Side-chain replacements in a minibinder against a DUF2917 protein

The target is a DUF2917 domain-containing protein from Geobacteraceae: MVDGDNFATVHIARPSGYSGCAVRMTIQLDNDDFYWLACGEHISFRVPADKQIIVSQTTSHVADHVEIDTDKGEEFFFENDCNGFACWLQEVKEARFTKLLNRCGPEIKIGY

The starting minibinder, which serves as the first template: NYELEKLASQKATAKRIKSMLKKANEAGDVEAPSDETVREMLETLLKIRNYLKNSKKADSPAYQEVLKAVDEALAELFKYLAARAAKAKQ

Predicted complex (target, then binder):
Amino acid sequence: MVDGDNFATVHIARPSGYSGCAVRMTIQLDNDDFYWLACGEHISFRVPADKQIIVSQTTSHVADHVEIDTDKGEEFFFENDCNGFACWLQEVKEARFTKLLNRCGPEIKIGY
Amino acid sequence: NYELEKLASQKATAKRIKSMLKKANEAGDVEAPSDETVREMLETLLKIRNYLKNSKKADSPAYQEVLKAVDEALAELFKYLAARAAKAKQ
């Protein structure tokens, strides 16, 4: 999937303790299904550097997405959460991401 | 484009929230949202508003159109809360 040192790392945290936790979110990369994210999960994975990549979350009724431009060695941090009106996938600063991890299990590294 | 899809979703959400609050304001206690629902309405509107205002495109017509819908929903929410507070003092 990602060769050599030319990658960026993406982190997604879905903190526990909010409504909607009965439903897993489908995480997509460039509209291809990638992972089925549960409440309380923190995942990380590598993506090709020097690319424009779309990171998406979906359910049957709710969707969101963020487009990122990747550089070698870059780290991206996302919050994934819902309430009764919306779900969001939002890029956040590392400091906020670290606080979200208080409501997540250990990091799940996918494919590295 | 995914950005246009996100803006459309945000606008639709703001309009849905406004519609629910207008019904509550017009029909009284029968249509009143729960305290948890009100909290989620406020949280959602503020998150959308923050996204729109922090964007490099904040001044564009597309973003301003959605921001207007969000601000109208917030106005209806505060109208509802003010009416509820006045009723509670009786």

All structures and binding outcomes described here are computed predictions, not measurements.

Q: In your view, is the M20R candidate a gain or a loss for binding?

A: Seemingly neither; the prediction is a wash. Met20, in the binder's first helix, rests against the target's Phe85, whereas arginine only grazes that ring. Binder Arg16 also loses contact with it, suggesting that this edge of the interface is forgiving. The template stays.

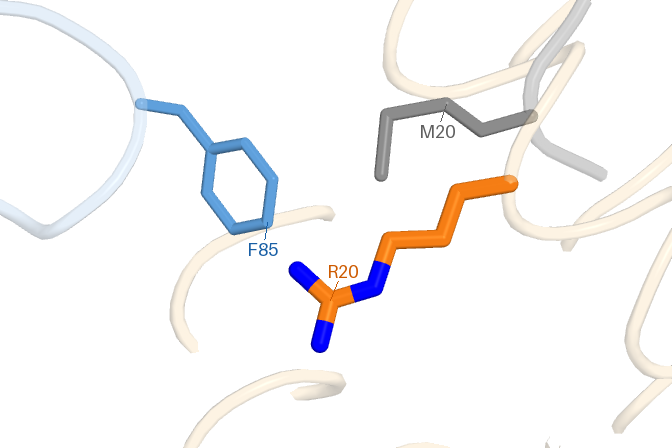
M20R beside target Phe85, with the old side chain in gray, the new one in orange and the target in blue. Throughout, dashed lines are the polar contacts of just the one model drawn; the text counts only contacts that most of the models share.

Q: Does E5K make the binder–target association less stable?

A: No, the modelled association becomes more stable. Glu5 in the binder's first helix has no steady partner, while lysine brushes target Ala63. Binder Tyr2 shifts its packing from target Asn31 to Asp30, and binder Tyr2 and Ser9 gain hydrogen bonds to the target backbone at Asp30 and His61, respectively. A positive charge may suit the neighborhood of target Asp64. This candidate becomes the template.

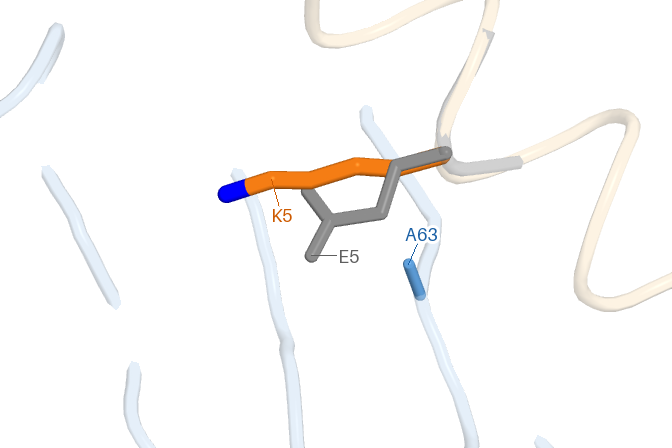
E5K near target Ala63, with the old binder laid onto the new pose.

Q: Do N1V and Y2R together reduce the binder's affinity for the target?

A: Yes, predicted affinity decreases. Binder position 1, in a loop, makes no lasting contact either way. At the start of the first helix, Arg2 keeps some of tyrosine's contacts but gives up packing against target Asp30 and His65 and a hydrogen bond to the Asn31 backbone. The missing ring is a plausible cause. Neither replacement is kept.

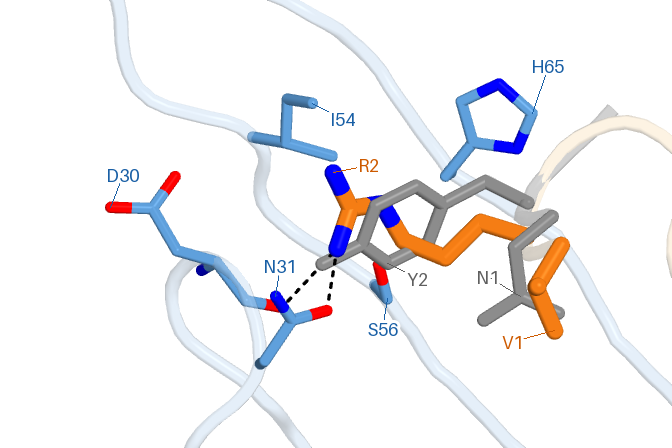
Y2R and N1V with target Asp30, Asn31, Ile54 and His65.

Q: If the binder carried E43N and T44I, would its binding get stronger?

A: No, binding is expected to stay about the same. In the binder's second helix, Asn43 loses glutamate's faint contact with target Asn83. Ile44 trades threonine's hydrogen bond to Asn83 and contact with Phe85 for packing against target Ala86 and Trp88. The new nonpolar contacts may offset those losses. The template is unchanged.

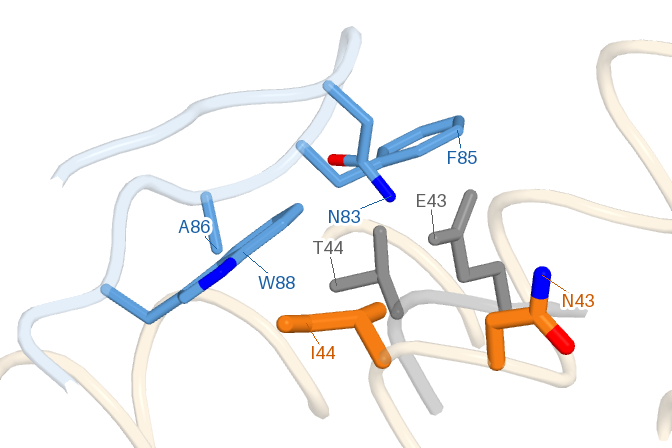
T44I and E43N with target Asn83, Phe85, Ala86 and Trp88.

Q: Do S9V and K47Y hurt binding?

A: Yes, they are predicted to hurt it. Ser9 in the binder's first helix hydrogen-bonds to the target's His61 backbone and lies against Val62; valine, lacking a hydroxyl, only skims His61. In the second helix, binder Tyr47 keeps lysine's contact with target Trp88 and adds a hydrogen bond to Asp64. Either replacement could be responsible, and both are dropped.

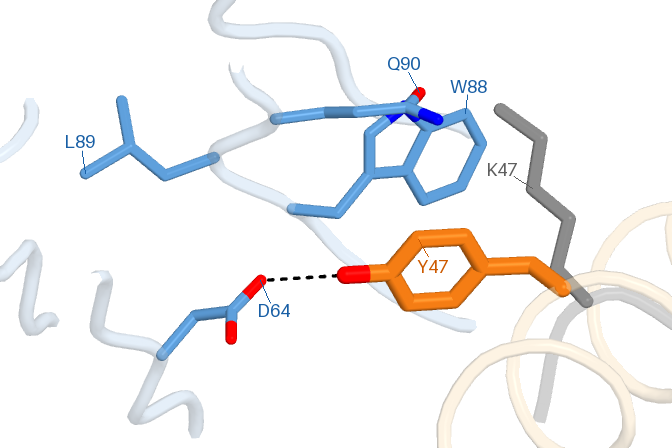
K47Y with target Asp64, Trp88, Leu89 and Gln90.

Q: Do T37L and T44K affect how the binder binds the target?

A: They seem to: predicted binding weakens greatly. Both threonines, in the binder's second helix, touch target Phe85, and Thr44 hydrogen-bonds to target Asn83. Longer side chains might crowd this loop, but the candidate has no reliable placement from which to read new contacts. The template stands.

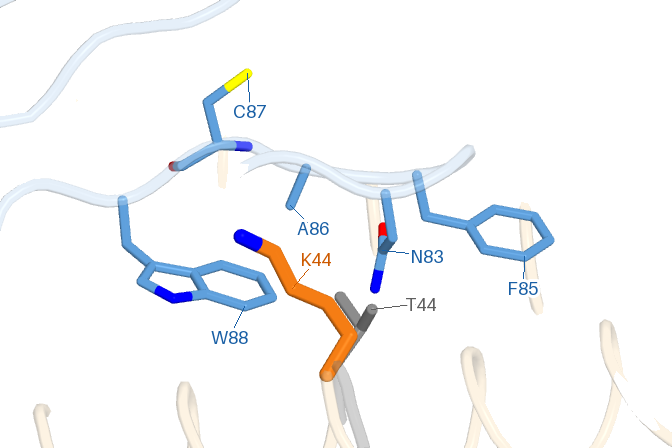
T44K laid onto the earlier design's pose, with target Asn83, Phe85 and Trp88.

Q: Is the candidate with S9T and R16F a gain or a loss for binding?

A: A loss, according to the prediction. Binder Thr9 hydrogen-bonds to the target backbone at Ala63 instead of His61 and leaves Val62. Further along the first helix, Phe16 still meets target Phe85 but cannot supply arginine's hydrogen bond to the Gly84 backbone. Either altered bond may matter. Neither replacement is adopted.

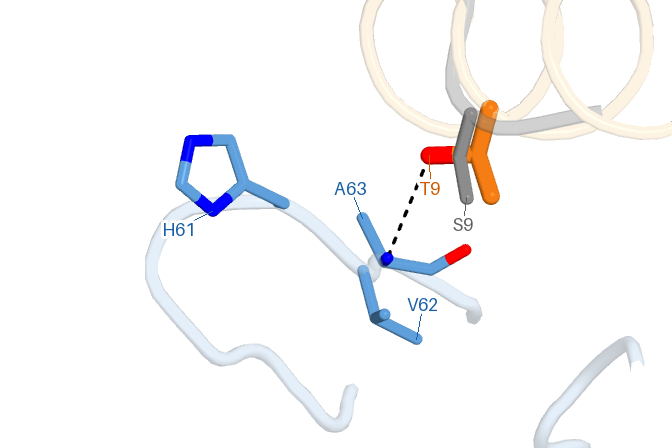
S9T with target His61, Val62 and Ala63.

Q: Do A8N and T13I make the association less stable?

A: No, it is computed to become more stable. Both lie in the binder's first helix, where position 8 has no steady target contact before or after. Thr13 lies against target Phe85, while the more hydrophobic Ile13 settles on Ala86. Binder Lys47 also gains a salt bridge to target Asp81. A better nonpolar fit is plausible, although T13I is not tested alone. Both replacements enter the template.

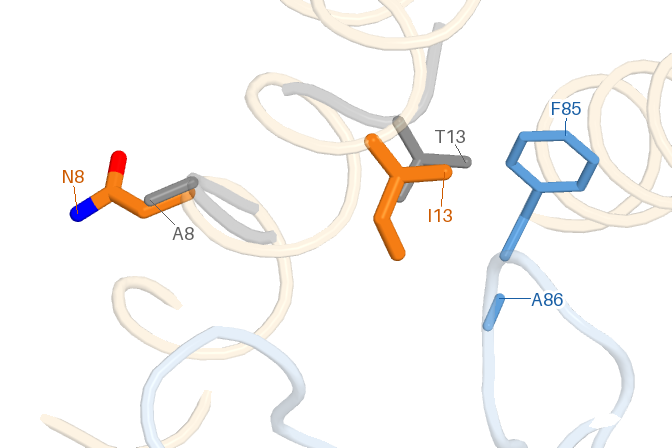
T13I and A8N with target Phe85 and Ala86.

Q: Does K6R reduce the binder's affinity?

A: No, predicted affinity seems steady. Lys6, in the binder's first helix, lies along target Asp64 and His65 and forms a salt bridge with Asp64. Arginine preserves the bridge and exchanges the packing for hydrogen bonds to His65, so either positive side chain appears to serve. The template keeps lysine.

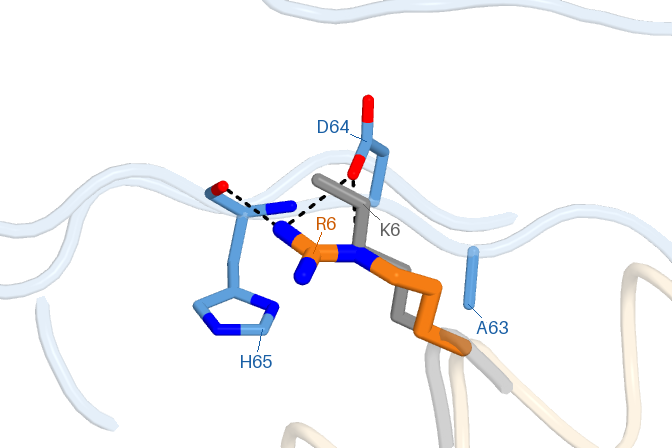
K6R with target Ala63, Asp64 and His65.

Q: If the binder carried R16K, would it bind more strongly?

A: No, modelled binding stays about the same. Binder Arg16 leans on target Phe85, while the shorter lysine finds no consistent partner. That contact apparently contributes little. Arginine remains in the template.

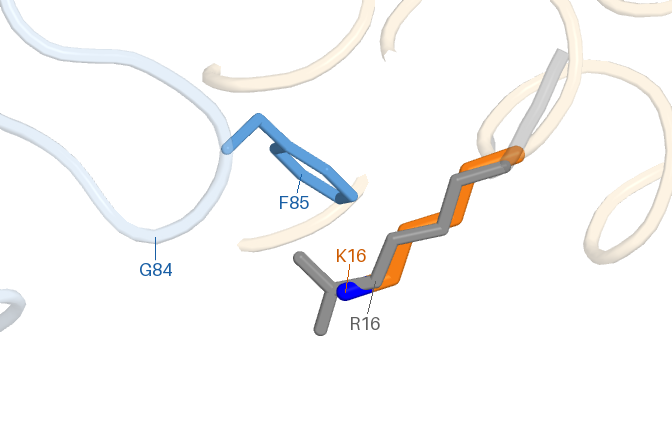
R16K with target Gly84 and Phe85.

Q: Do M41I and K47M hurt binding?

A: Yes, predicted binding suffers. Position 41 in the binder's second helix meets target Phe85 as either residue. Binder Met47 still contacts target Trp88 but, being neutral, loses lysine's salt bridge to Asp81, and binder Thr44 slips off Trp88. The lost charge is a likely cause, though M41I may contribute. The template is retained.

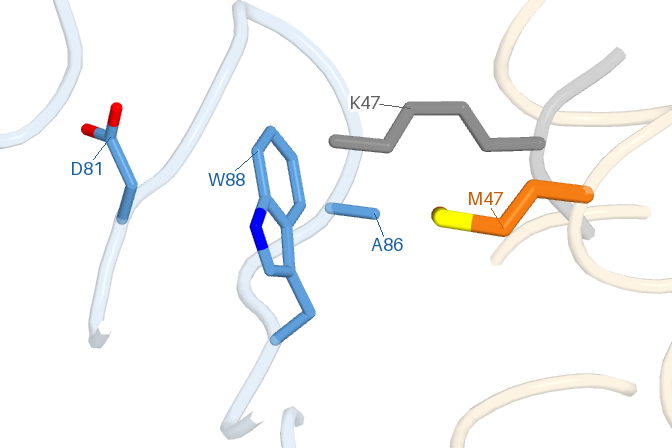
K47M with target Asp81, Ala86 and Trp88.

Q: Does K6L affect how the binder binds?

A: It seems to: computed binding weakens sharply. Leucine touches target His61, Val62 and Asp64 but cannot reproduce lysine's salt bridge with Asp64. The binder shifts, and its Tyr2 loses target Ile54, His65 and the Asn31 backbone. Since arginine is tolerated, positive charge probably anchors this end of the helix. Lys6 stays.

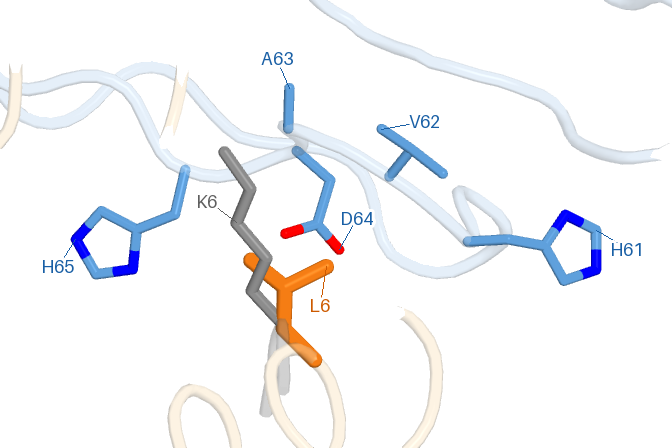
K6L with target residues His61 through His65.

Q: Would you call E3Q with E40W a gain or a loss for binding?

A: Seemingly a large loss, as modelled. Position 3 in the binder's first helix only grazes target His65 either way. Glu40 in the second helix hydrogen-bonds to target Ser19 and the Gly84 backbone. Tryptophan spreads over target Tyr18, Asn83, Gly84 and Phe85 but makes neither bond, suggesting that bulk is a poor substitute for these polar contacts. The candidate is set aside.

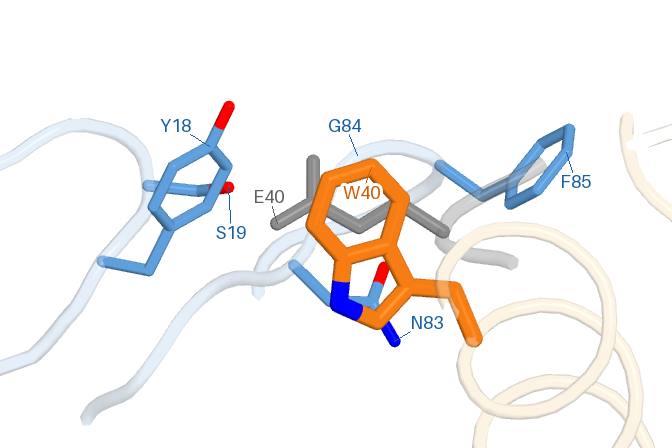
E40W with target Tyr18, Ser19, Asn83, Gly84 and Phe85.

Q: Does S9A make the association less stable?

A: Yes, the predicted association is less stable. In the current template, binder Ser9 hydrogen-bonds to the target backbone at both His61 and Ala63. Alanine retains only packing against target Val62. This single replacement points to the hydroxyl, and the earlier threonine candidate hints that its placement matters too. Serine stays.

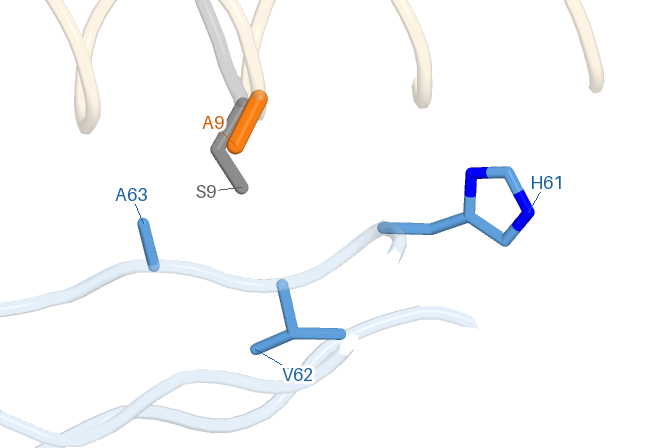
S9A with target His61, Val62 and Ala63.

Q: Do E36L and K47R reduce the binder's affinity?

A: No, predicted affinity increases. In the binder's second helix, Leu36 lightly touches target Tyr18, where glutamate has no steady contact. Arg47, like lysine, pairs with target Asp81 and rests on Trp88. Its flat, charged end may suit both partners, but the contacts change too little to explain the gain or assign credit. Both replacements join the template.

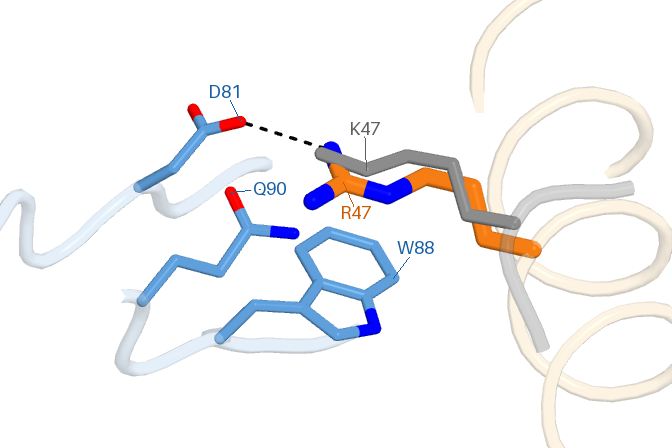
K47R with target Asp81, Trp88 and Gln90.

Q: If the binder carried R47E, would its binding get stronger?

A: No, it is expected to weaken greatly instead. Glutamate loses both the salt bridge to target Asp81 and the contact with Trp88, probably because the two acids repel. Binder Ser9 and Glu40 also lose hydrogen bonds to target His61 and Ser19, respectively. The template keeps Arg47.

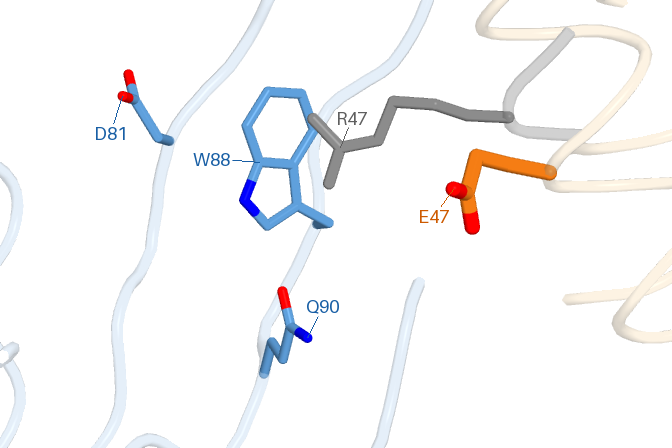
R47E with target Asp81, Trp88 and Gln90.

Q: Do E40L and M41H hurt binding?

A: Yes, they are predicted to hurt it severely. Binder Glu40 and Met41 both lie against target Phe85, and no trustworthy arrangement emerges for their replacements. Leucine cannot make glutamate's hydrogen bonds to target Ser19 and Gly84, while histidine brings polarity to a nonpolar contact, so either may be at fault. Neither is kept.

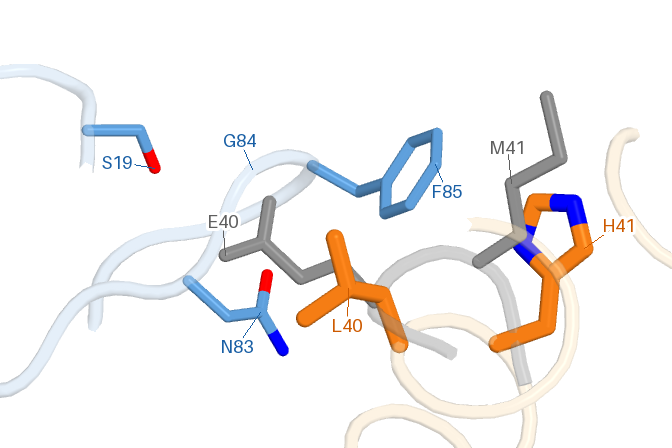
E40L and M41H with target Ser19, Asn83, Gly84 and Phe85.

The best design carries E5K, A8N, T13I, E36L and K47R, and is predicted to bind far better than the start, with a confidently modelled interface: NYELKKLNSQKAIAKRIKSMLKKANEAGDVEAPSDLTVREMLETLLRIRNYLKNSKKADSPAYQEVLKAVDEALAELFKYLAARAAKAKQ

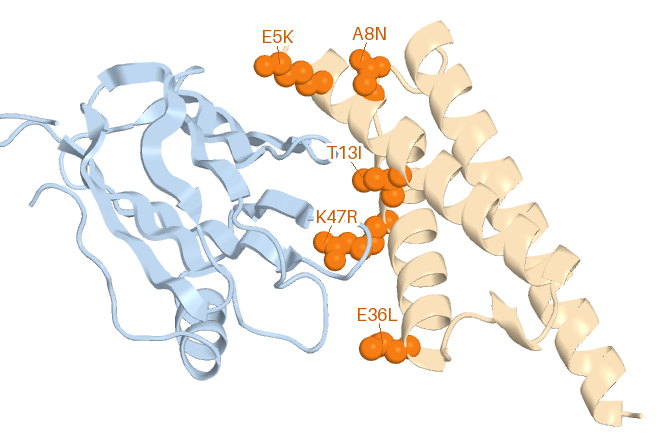
The final complex, with the target in pale blue, the binder in pale orange and side chains that differ from the start as orange spheres.

On the binder's first helix, the predictions favor tyrosine at position 2 against target Ile54 and His65, lysine over glutamate at 5, a positive charge at 6 for target Asp64, and serine at 9 for the target backbone at His61 and Ala63. Binder Ile13 covers target Ala86, while binder Ile17, Thr37 and Met41 surround target Phe85, with positions 16 and 20 allowing some variation.

On the second helix, they favor glutamate at 40 for target Ser19 and Gly84, threonine or isoleucine at 44, and a long positive side chain at 47 for target Asp81 and Trp88. They argue against removing the charge at 6, removing the hydroxyl at 9 or placing an acid at 47. Paired replacements also caution, less conclusively, against neutral residues at 47, hydrophobic ones at 40, and leucine at 37 combined with lysine at 44.